# Mutating a nanobody against a Bacteroidota CoA-binding protein

The target was a CoA-binding protein from Bacteroidota.

Target sequence: MEKTTLVLGASPKPDRFAYKAVRSLQRRSIPVIAIGRKDYDLEGIKIRKGKPGDIGPVHTVTLFLNPKNQEEYYDYILSLEPARIIFNPGTWNPAFAEIASKQGIQIVNDCMLIMLNNGKF

Starting nanobody, numbered sequentially along the chain: DVQLVESGGGLVQAGGSLGLSCAASGTLSSLNIMGWYRQAPGKQREMVATSFSEGSTGYADSAKGRFTISRDNAKNTVYLQMNSLKPEDTAVYYCNYMQIGPDLSTKDYWGQGTQVTVSS

Folding the sequences together gives this model.
Amino acid sequence: MEKTTLVLGASPKPDRFAYKAVRSLQRRSIPVIAIGRKDYDLEGIKIRKGKPGDIGPVHTVTLFLNPKNQEEYYDYILSLEPARIIFNPGTWNPAFAEIASKQGIQIVNDCMLIMLNNGKF
Amino acid sequence: DVQLVESGGGLVQAGGSLGLSCAASGTLSSLNIMGWYRQAPGKQREMVATSFSEGSTGYADSAKGRFTISRDNAKNTVYLQMNSLKPEDTAVYYCNYMQIGPDLSTKDYWGQGTQVTVSS
């Protein structure tokens, strides 16, 4: 199965962690779905606002939201039934991680940029 | 601001070894990625090895098995041990410090670079 990856907290700004993540996934031809605060067209990938219902199957949700900003997305993320959630540096949320883990979702507390570099993504 | 001081470059024969170091100082963050990049003449700068402040490391394919990145968080210093050097490893090696802020912004700081030359 393709590791179609939802970047939650996506940004078109090059100095944002999430921007670097989207670009890294693109360079590796990993299918990317991007959700952020505003609709944008970023280098051929649409950043979509809100909680779109038509994004297709998602294998991985990779978080670029702090724990407070994750709260509005708990139900949305769980509804996607991803195989795993990656909590990137600065996003670790043990309460949400426990909830998702009980539903059989793999929890990864690591930097996805390094995981991509070392083949563990 | 973050300042980076690189050392350890030089001239070495093929098959030899060099160790690079990079010390970071200034307004440092607990969450950061330090790493080594290199640029050969006429080529784009490329990642060689990266180290996350909380432990994971990554390597370019050209470096795997020959190069080892390590870090000393108490000294805010990252090291690159380069073994089995080949002429194609000849490049300027740059230290990078990517600071990760609480709002998940990043700032990249770069060293001045150190020349590594590998002769046949």

All structures and outcomes here were predicted computationally, and real binding may differ.

## Step 1: I33H

I33, in the nanobody's CDR1, only grazed target C111 and I114. With histidine there, the design came out far behind the starting template in the prediction. It could not be placed on the target with confidence, so its contacts offered no explanation, though a polar ring may have suited these nonpolar neighbours poorly.

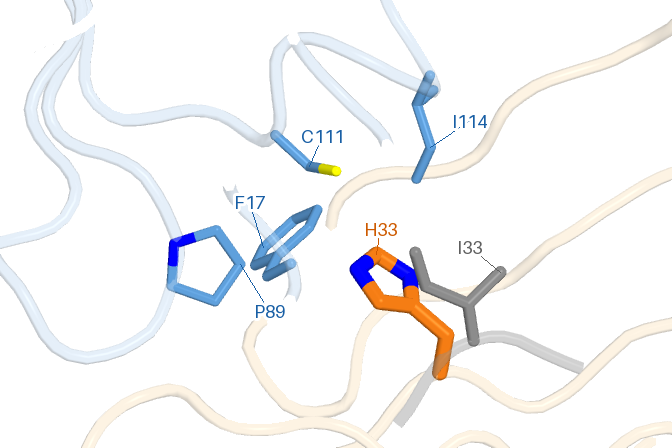
I33H near target F17, P89, C111 and I114, with the old side chain in gray, the new one in orange and target residues in blue. Only one of the repeated predictions is pictured each time, with dashes for its possible hydrogen bonds; the text follows the consensus of the predictions, so the two can differ.

## Step 2: S56G/T57D

In CDR2, S56 hydrogen-bonded to target D110, and the backbone of T57 to target N118. The double mutant finished level with the template and was not kept.

G56 lost the bond and merely brushed target I114, while D57 preserved the backbone bond. Elsewhere, binder Y59 gained a main-chain hydrogen bond with target N117, binder L104 reached target T91, and binder I100 came off target P89. Gains and losses may have cancelled.

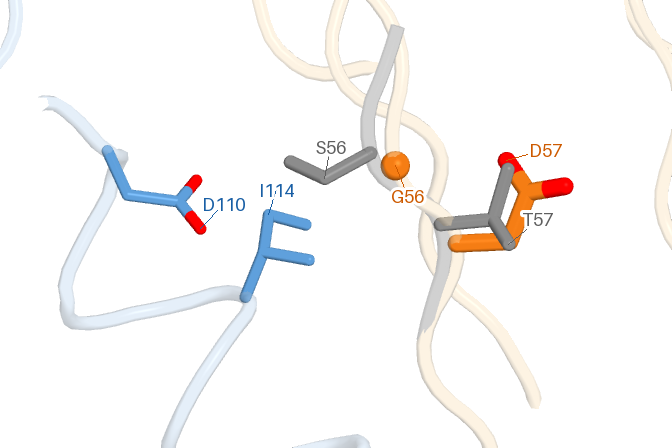
S56G/T57D with target D110 and I114.

## Step 3: S105Q

S105, in CDR3, made glancing contact with target D15 and R16. Glutamine left the prediction essentially unchanged, and serine stayed. The longer side chain did settle against target R16, but leaning on a flexible arginine probably added little.

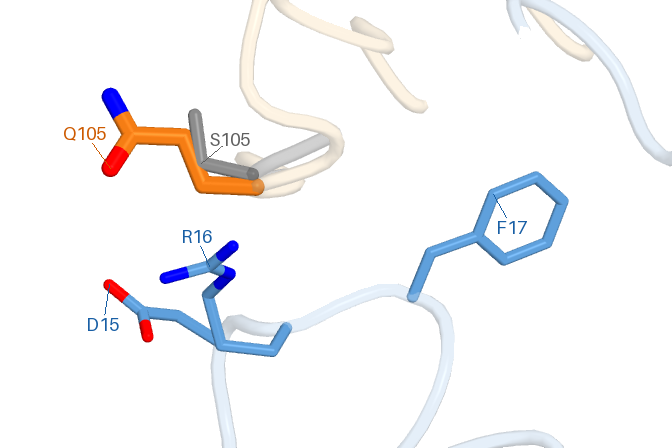
S105Q beside target D15, R16 and F17.

## Step 4: F52L

The ring of F52, in CDR2, lay against target P89, C111 and I114. Leucine came out ahead in the prediction, and F52L entered the template. L52 still met target P89 and C111 but no longer packed against I114. Since contact was lost, the advantage may have come from a smaller hydrophobic side chain fitting this patch more comfortably.

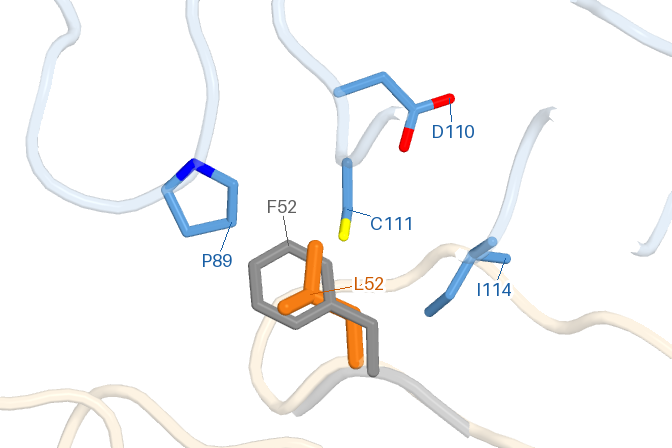
F52L among target P89, D110, C111 and I114.

## Step 5: M98F

M98, in CDR3, rested on K20 in a target helix. The prediction put the phenylalanine variant far behind the template. F98 only skimmed target F17, K20 and L113. A flexible methionine can follow the aliphatic stem of a lysine, which the rigid ring apparently could not do here.

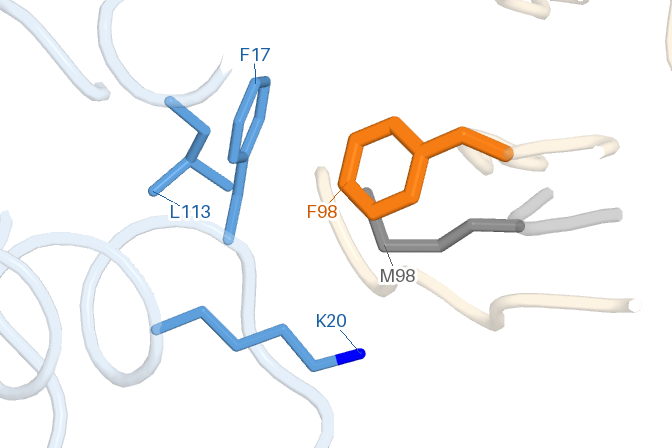
M98F with target F17, K20 and L113.

## Step 6: D103R

D103, in CDR3, held target R16 through both a salt bridge and a backbone hydrogen bond. Reversing the charge left the design behind the template. R103 made only marginal contact with that arginine, and binder L104 lost its packing against target L65. Repulsion between the positive charges plausibly disturbed the loop.

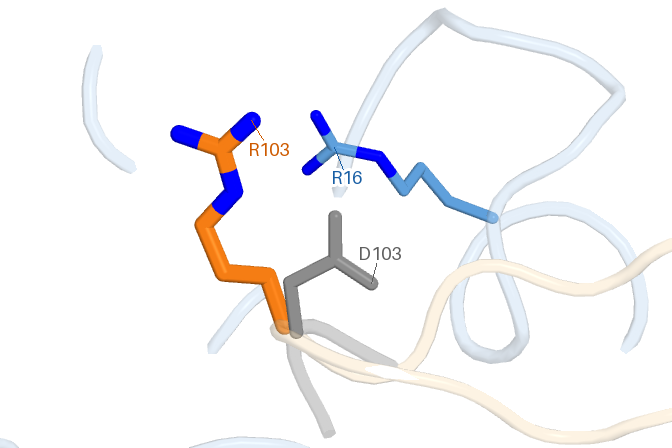
D103R and target R16.

## Step 7: T57I

CDR2 residue T57 bonded to target N118 through its backbone. Isoleucine came out about even with the template and was not adopted at this step. The bond persisted, as it had with aspartate, suggesting that it depended little on the side chain.

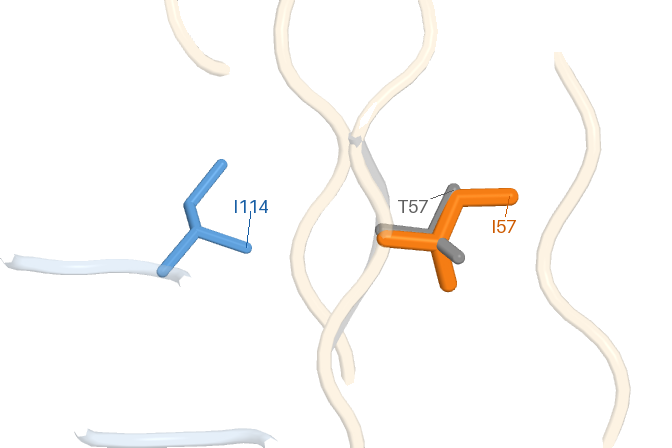
T57I near target I114.

## Step 8: G58A

G58, in CDR2, sat just within reach of I114, N117 and N118 on a target helix. Alanine moved the design ahead in the prediction, so G58A joined F52L in the template. A58 packed against both target asparagines. Its methyl group probably filled a small gap, and may also have steadied the backbone.

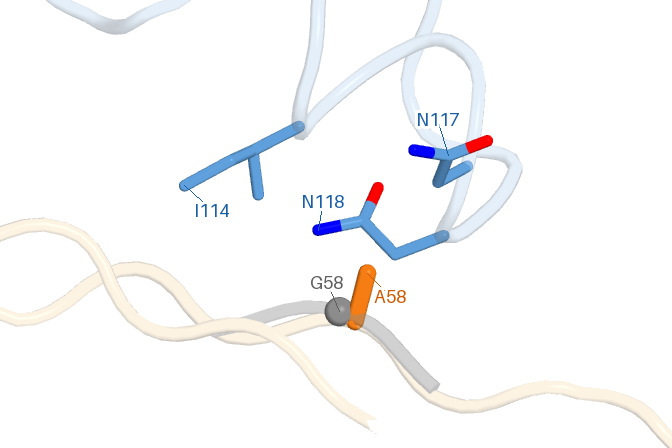
G58A facing target I114, N117 and N118.

## Step 9: A58V

Valine next replaced binder A58, whose methyl lay against target N117 and N118. This variant fell far behind the template.

V58 packed against target I114 and N118 instead. Binder T57 lost its backbone bond to target N118, and binder S56 and M98 came away from target I114 and K20, respectively, although binder T106 gained a hydrogen bond to that lysine. The branched side chain was probably too bulky and shifted the nanobody on the helix.

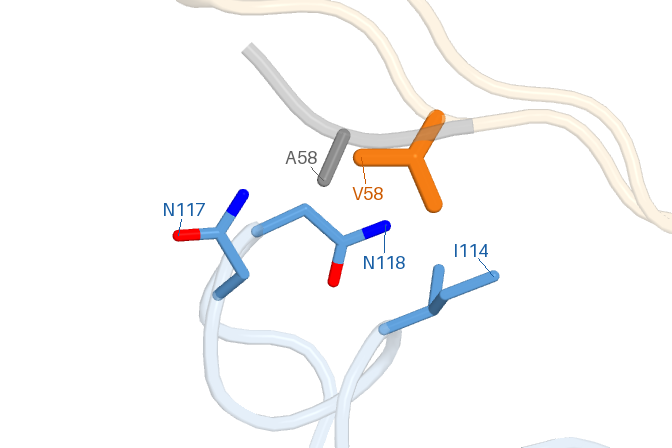
A58V facing target I114, N117 and N118.

## Step 10: T57I/G101L

T57 in CDR2 made its backbone bond to target N118, whereas G101 in CDR3 had no consistent contact with the target. Together, the mutations came out ahead in the prediction, and both were carried forward.

I57 retained the bond and L101 found no stable partner, so the contacts did not explain the gain. T57I alone had been neutral, which hints at an effect of L101 on loop shape, but that comparison predated G58A and cannot settle the credit.

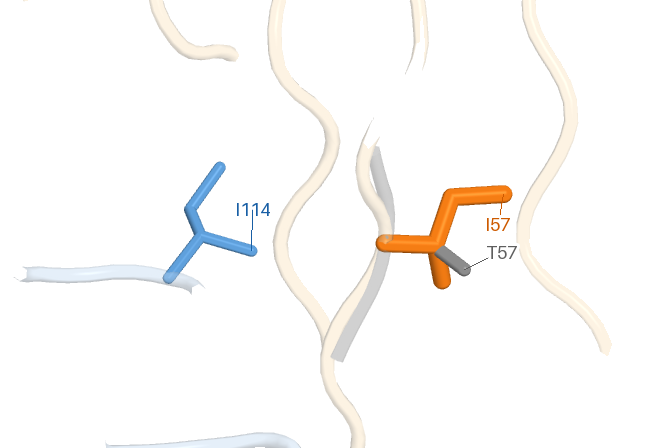
The T57I mutation of this pair, near target I114.

## Step 11: L104H

L104, in CDR3, nestled among target F64, L65, G90 and T91, while its main chain hydrogen-bonded with that of target F17. Histidine ended up far behind in the prediction.

H104 kept the main-chain bond and contact with target L65 and T91, but exchanged F64 and G90 for N66. Binder D103 also lost its salt bridge to target R16. The polar, flat imidazole was likely a poor substitute for leucine on this largely hydrophobic surface.

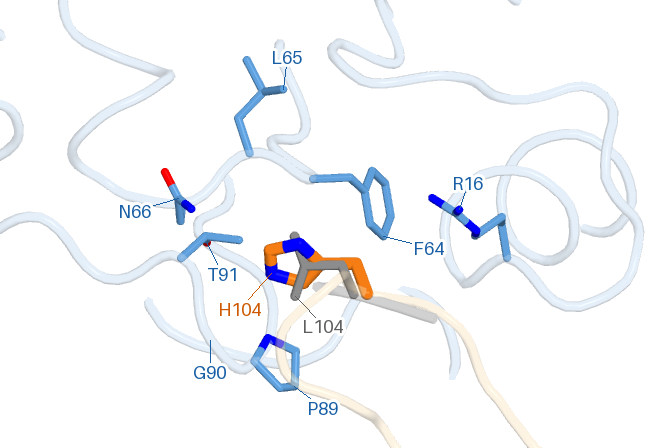
L104H with target R16, F64, L65, N66, P89, G90 and T91.

## Step 12: I100F

I100, also in CDR3, was packed against target F17 and P89. The phenylalanine variant trailed the template. F100 had the same partners and binder S105 gained contact with target D15, but binder L52 left target P89 and the salt bridge from binder D103 was lost. The larger ring seemed to fit at the expense of other contacts.

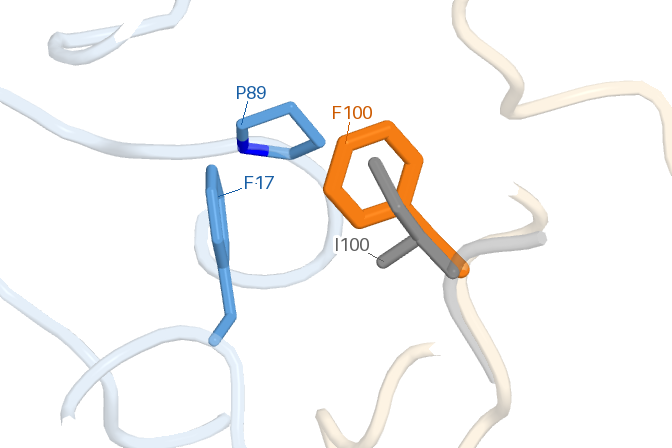
I100F beside target F17 and P89.

## Step 13: D103T

Threonine removed the charge with which binder D103 paired with target R16. The design came out neither ahead nor behind, and aspartate remained. T103 lacked the salt bridge but kept the backbone bond, and binder S105 gained a hydrogen bond to the same arginine. Either that bond compensated or the salt bridge had contributed little.

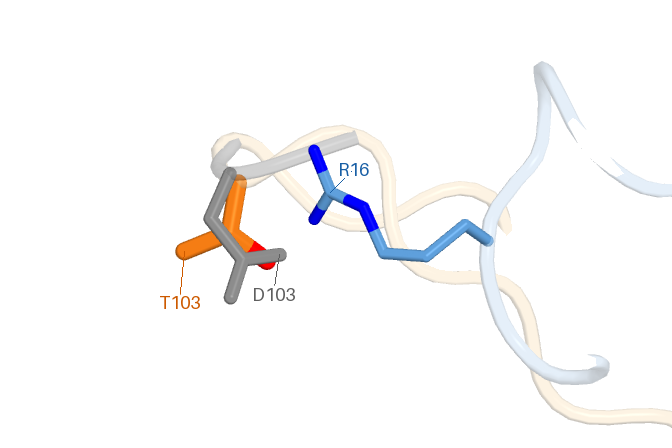
D103T and target R16.

## Step 14: T106N

T106, in CDR3, hydrogen-bonded to the backbone of target D15 through both its main chain and its hydroxyl, and lay against target F17 and K20. Asparagine dropped the design far behind in the prediction.

N106 packed against target R16 and F17 and bonded to K20, but the bonds to D15 were gone. Binder L104 also lost its main-chain bond with target F17. New packing of binder L104 on target N66 and binder S105 on target R16 evidently did not compensate. Threonine probably held CDR3 in register with the target loop.

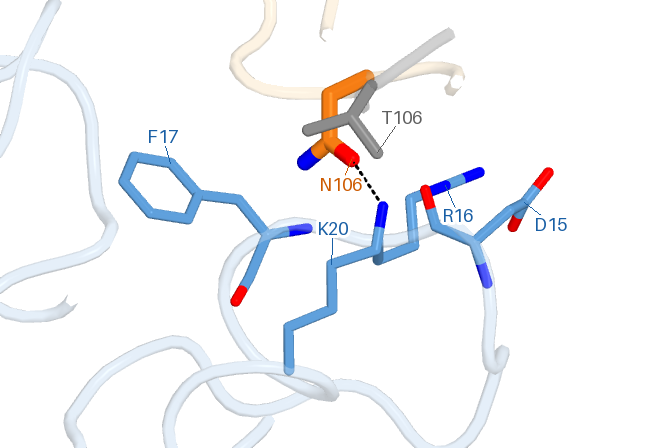
T106N among target D15, R16, F17 and K20.

## Step 15: A58G

This reversion removed the methyl that binder A58 placed against target N117 and N118. Glycine came out behind the template. It again made only faint contact with target I114, N117 and N118, supporting the idea of a space that glycine underfilled and valine overfilled.

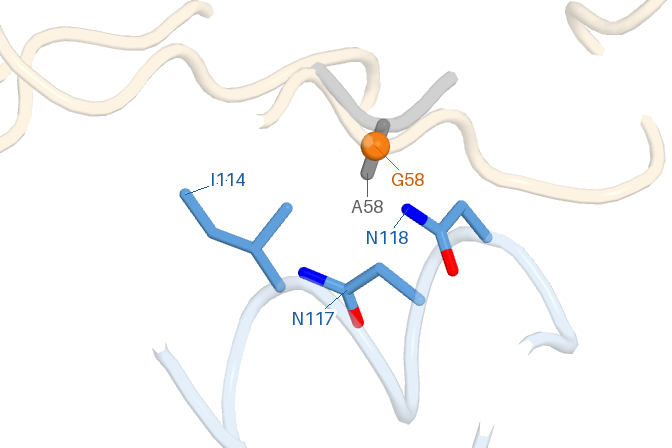
A58G facing target I114, N117 and N118.

## Step 16: S51N

S51, in CDR2, lightly touched target I114. The prediction placed asparagine on a par with the template, which stayed as it was. N51 was just as peripheral, presumably leaving its amide little to engage.

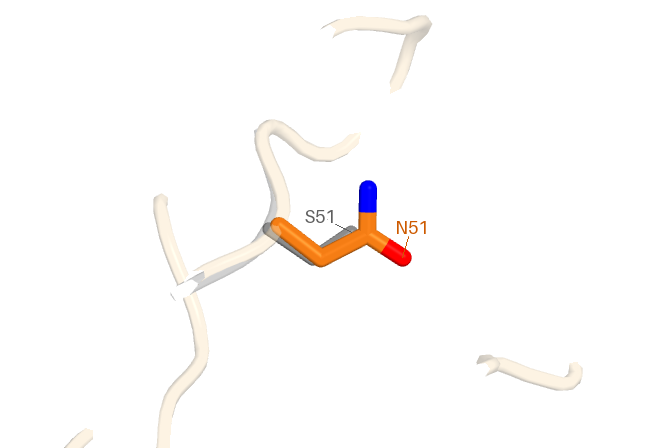
S51N, with no target residue near enough to be drawn.

## Step 17: D103N

Asparagine offered a neutral counterpart of binder D103, the salt-bridge partner of target R16. It drew level in the prediction and was not retained. N103 kept only the backbone bond, with no compensating contact elsewhere. The salt bridge therefore looked dispensable, and arginine's setback more likely reflected its positive charge, its bulk or the lost backbone bond.

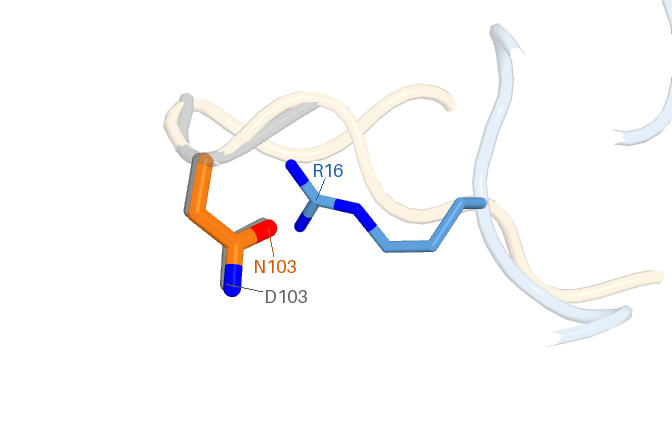
D103N and target R16.

## The final design: F52L/T57I/G58A/G101L

The best design was the template established in step 10. It came out far ahead of the starting nanobody in the prediction, and its interface was modelled with confidence.

Final sequence: DVQLVESGGGLVQAGGSLGLSCAASGTLSSLNIMGWYRQAPGKQREMVATSLSEGSIAYADSAKGRFTISRDNAKNTVYLQMNSLKPEDTAVYYCNYMQILPDLSTKDYWGQGTQVTVSS

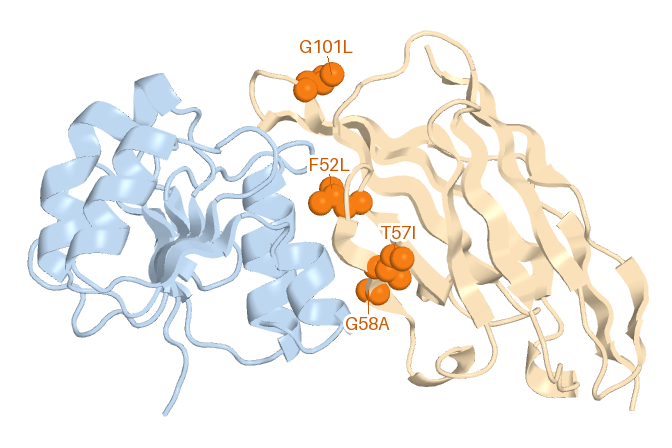
The final complex, with the target in pale blue, the nanobody in pale orange and the side chains that differ from the start as orange spheres.

## What this target wants from a binder

The predictions favored a CDR3 paired with the backbone of target D15 and F17. On the binder, that meant threonine at 106 for its hydroxyl and compact shape, and leucine at 104 for the patch around target F64 and L65. Flexible M98 and aliphatic I100 covered target F17, K20 and P89. Binder position 103 accepted aspartate, threonine or asparagine, each preserving the backbone bond to target R16.

In CDR2, the predictions favored modest size: leucine at 52 against target P89, and alanine at 58 against target N117 and N118. Binder position 57 bonded through its backbone and tolerated varied side chains, and the gain with I57 and L101 was seen only as a pair. Binder S56 bonded to target D110, while binder L31, M47 and D108 met target P89, N117 and K20, respectively, though none of these was varied alone.

The predictions disfavored histidine in place of binder I33 or L104, phenylalanine at 98 or 100, arginine at 103, asparagine at 106, and either glycine or valine at 58.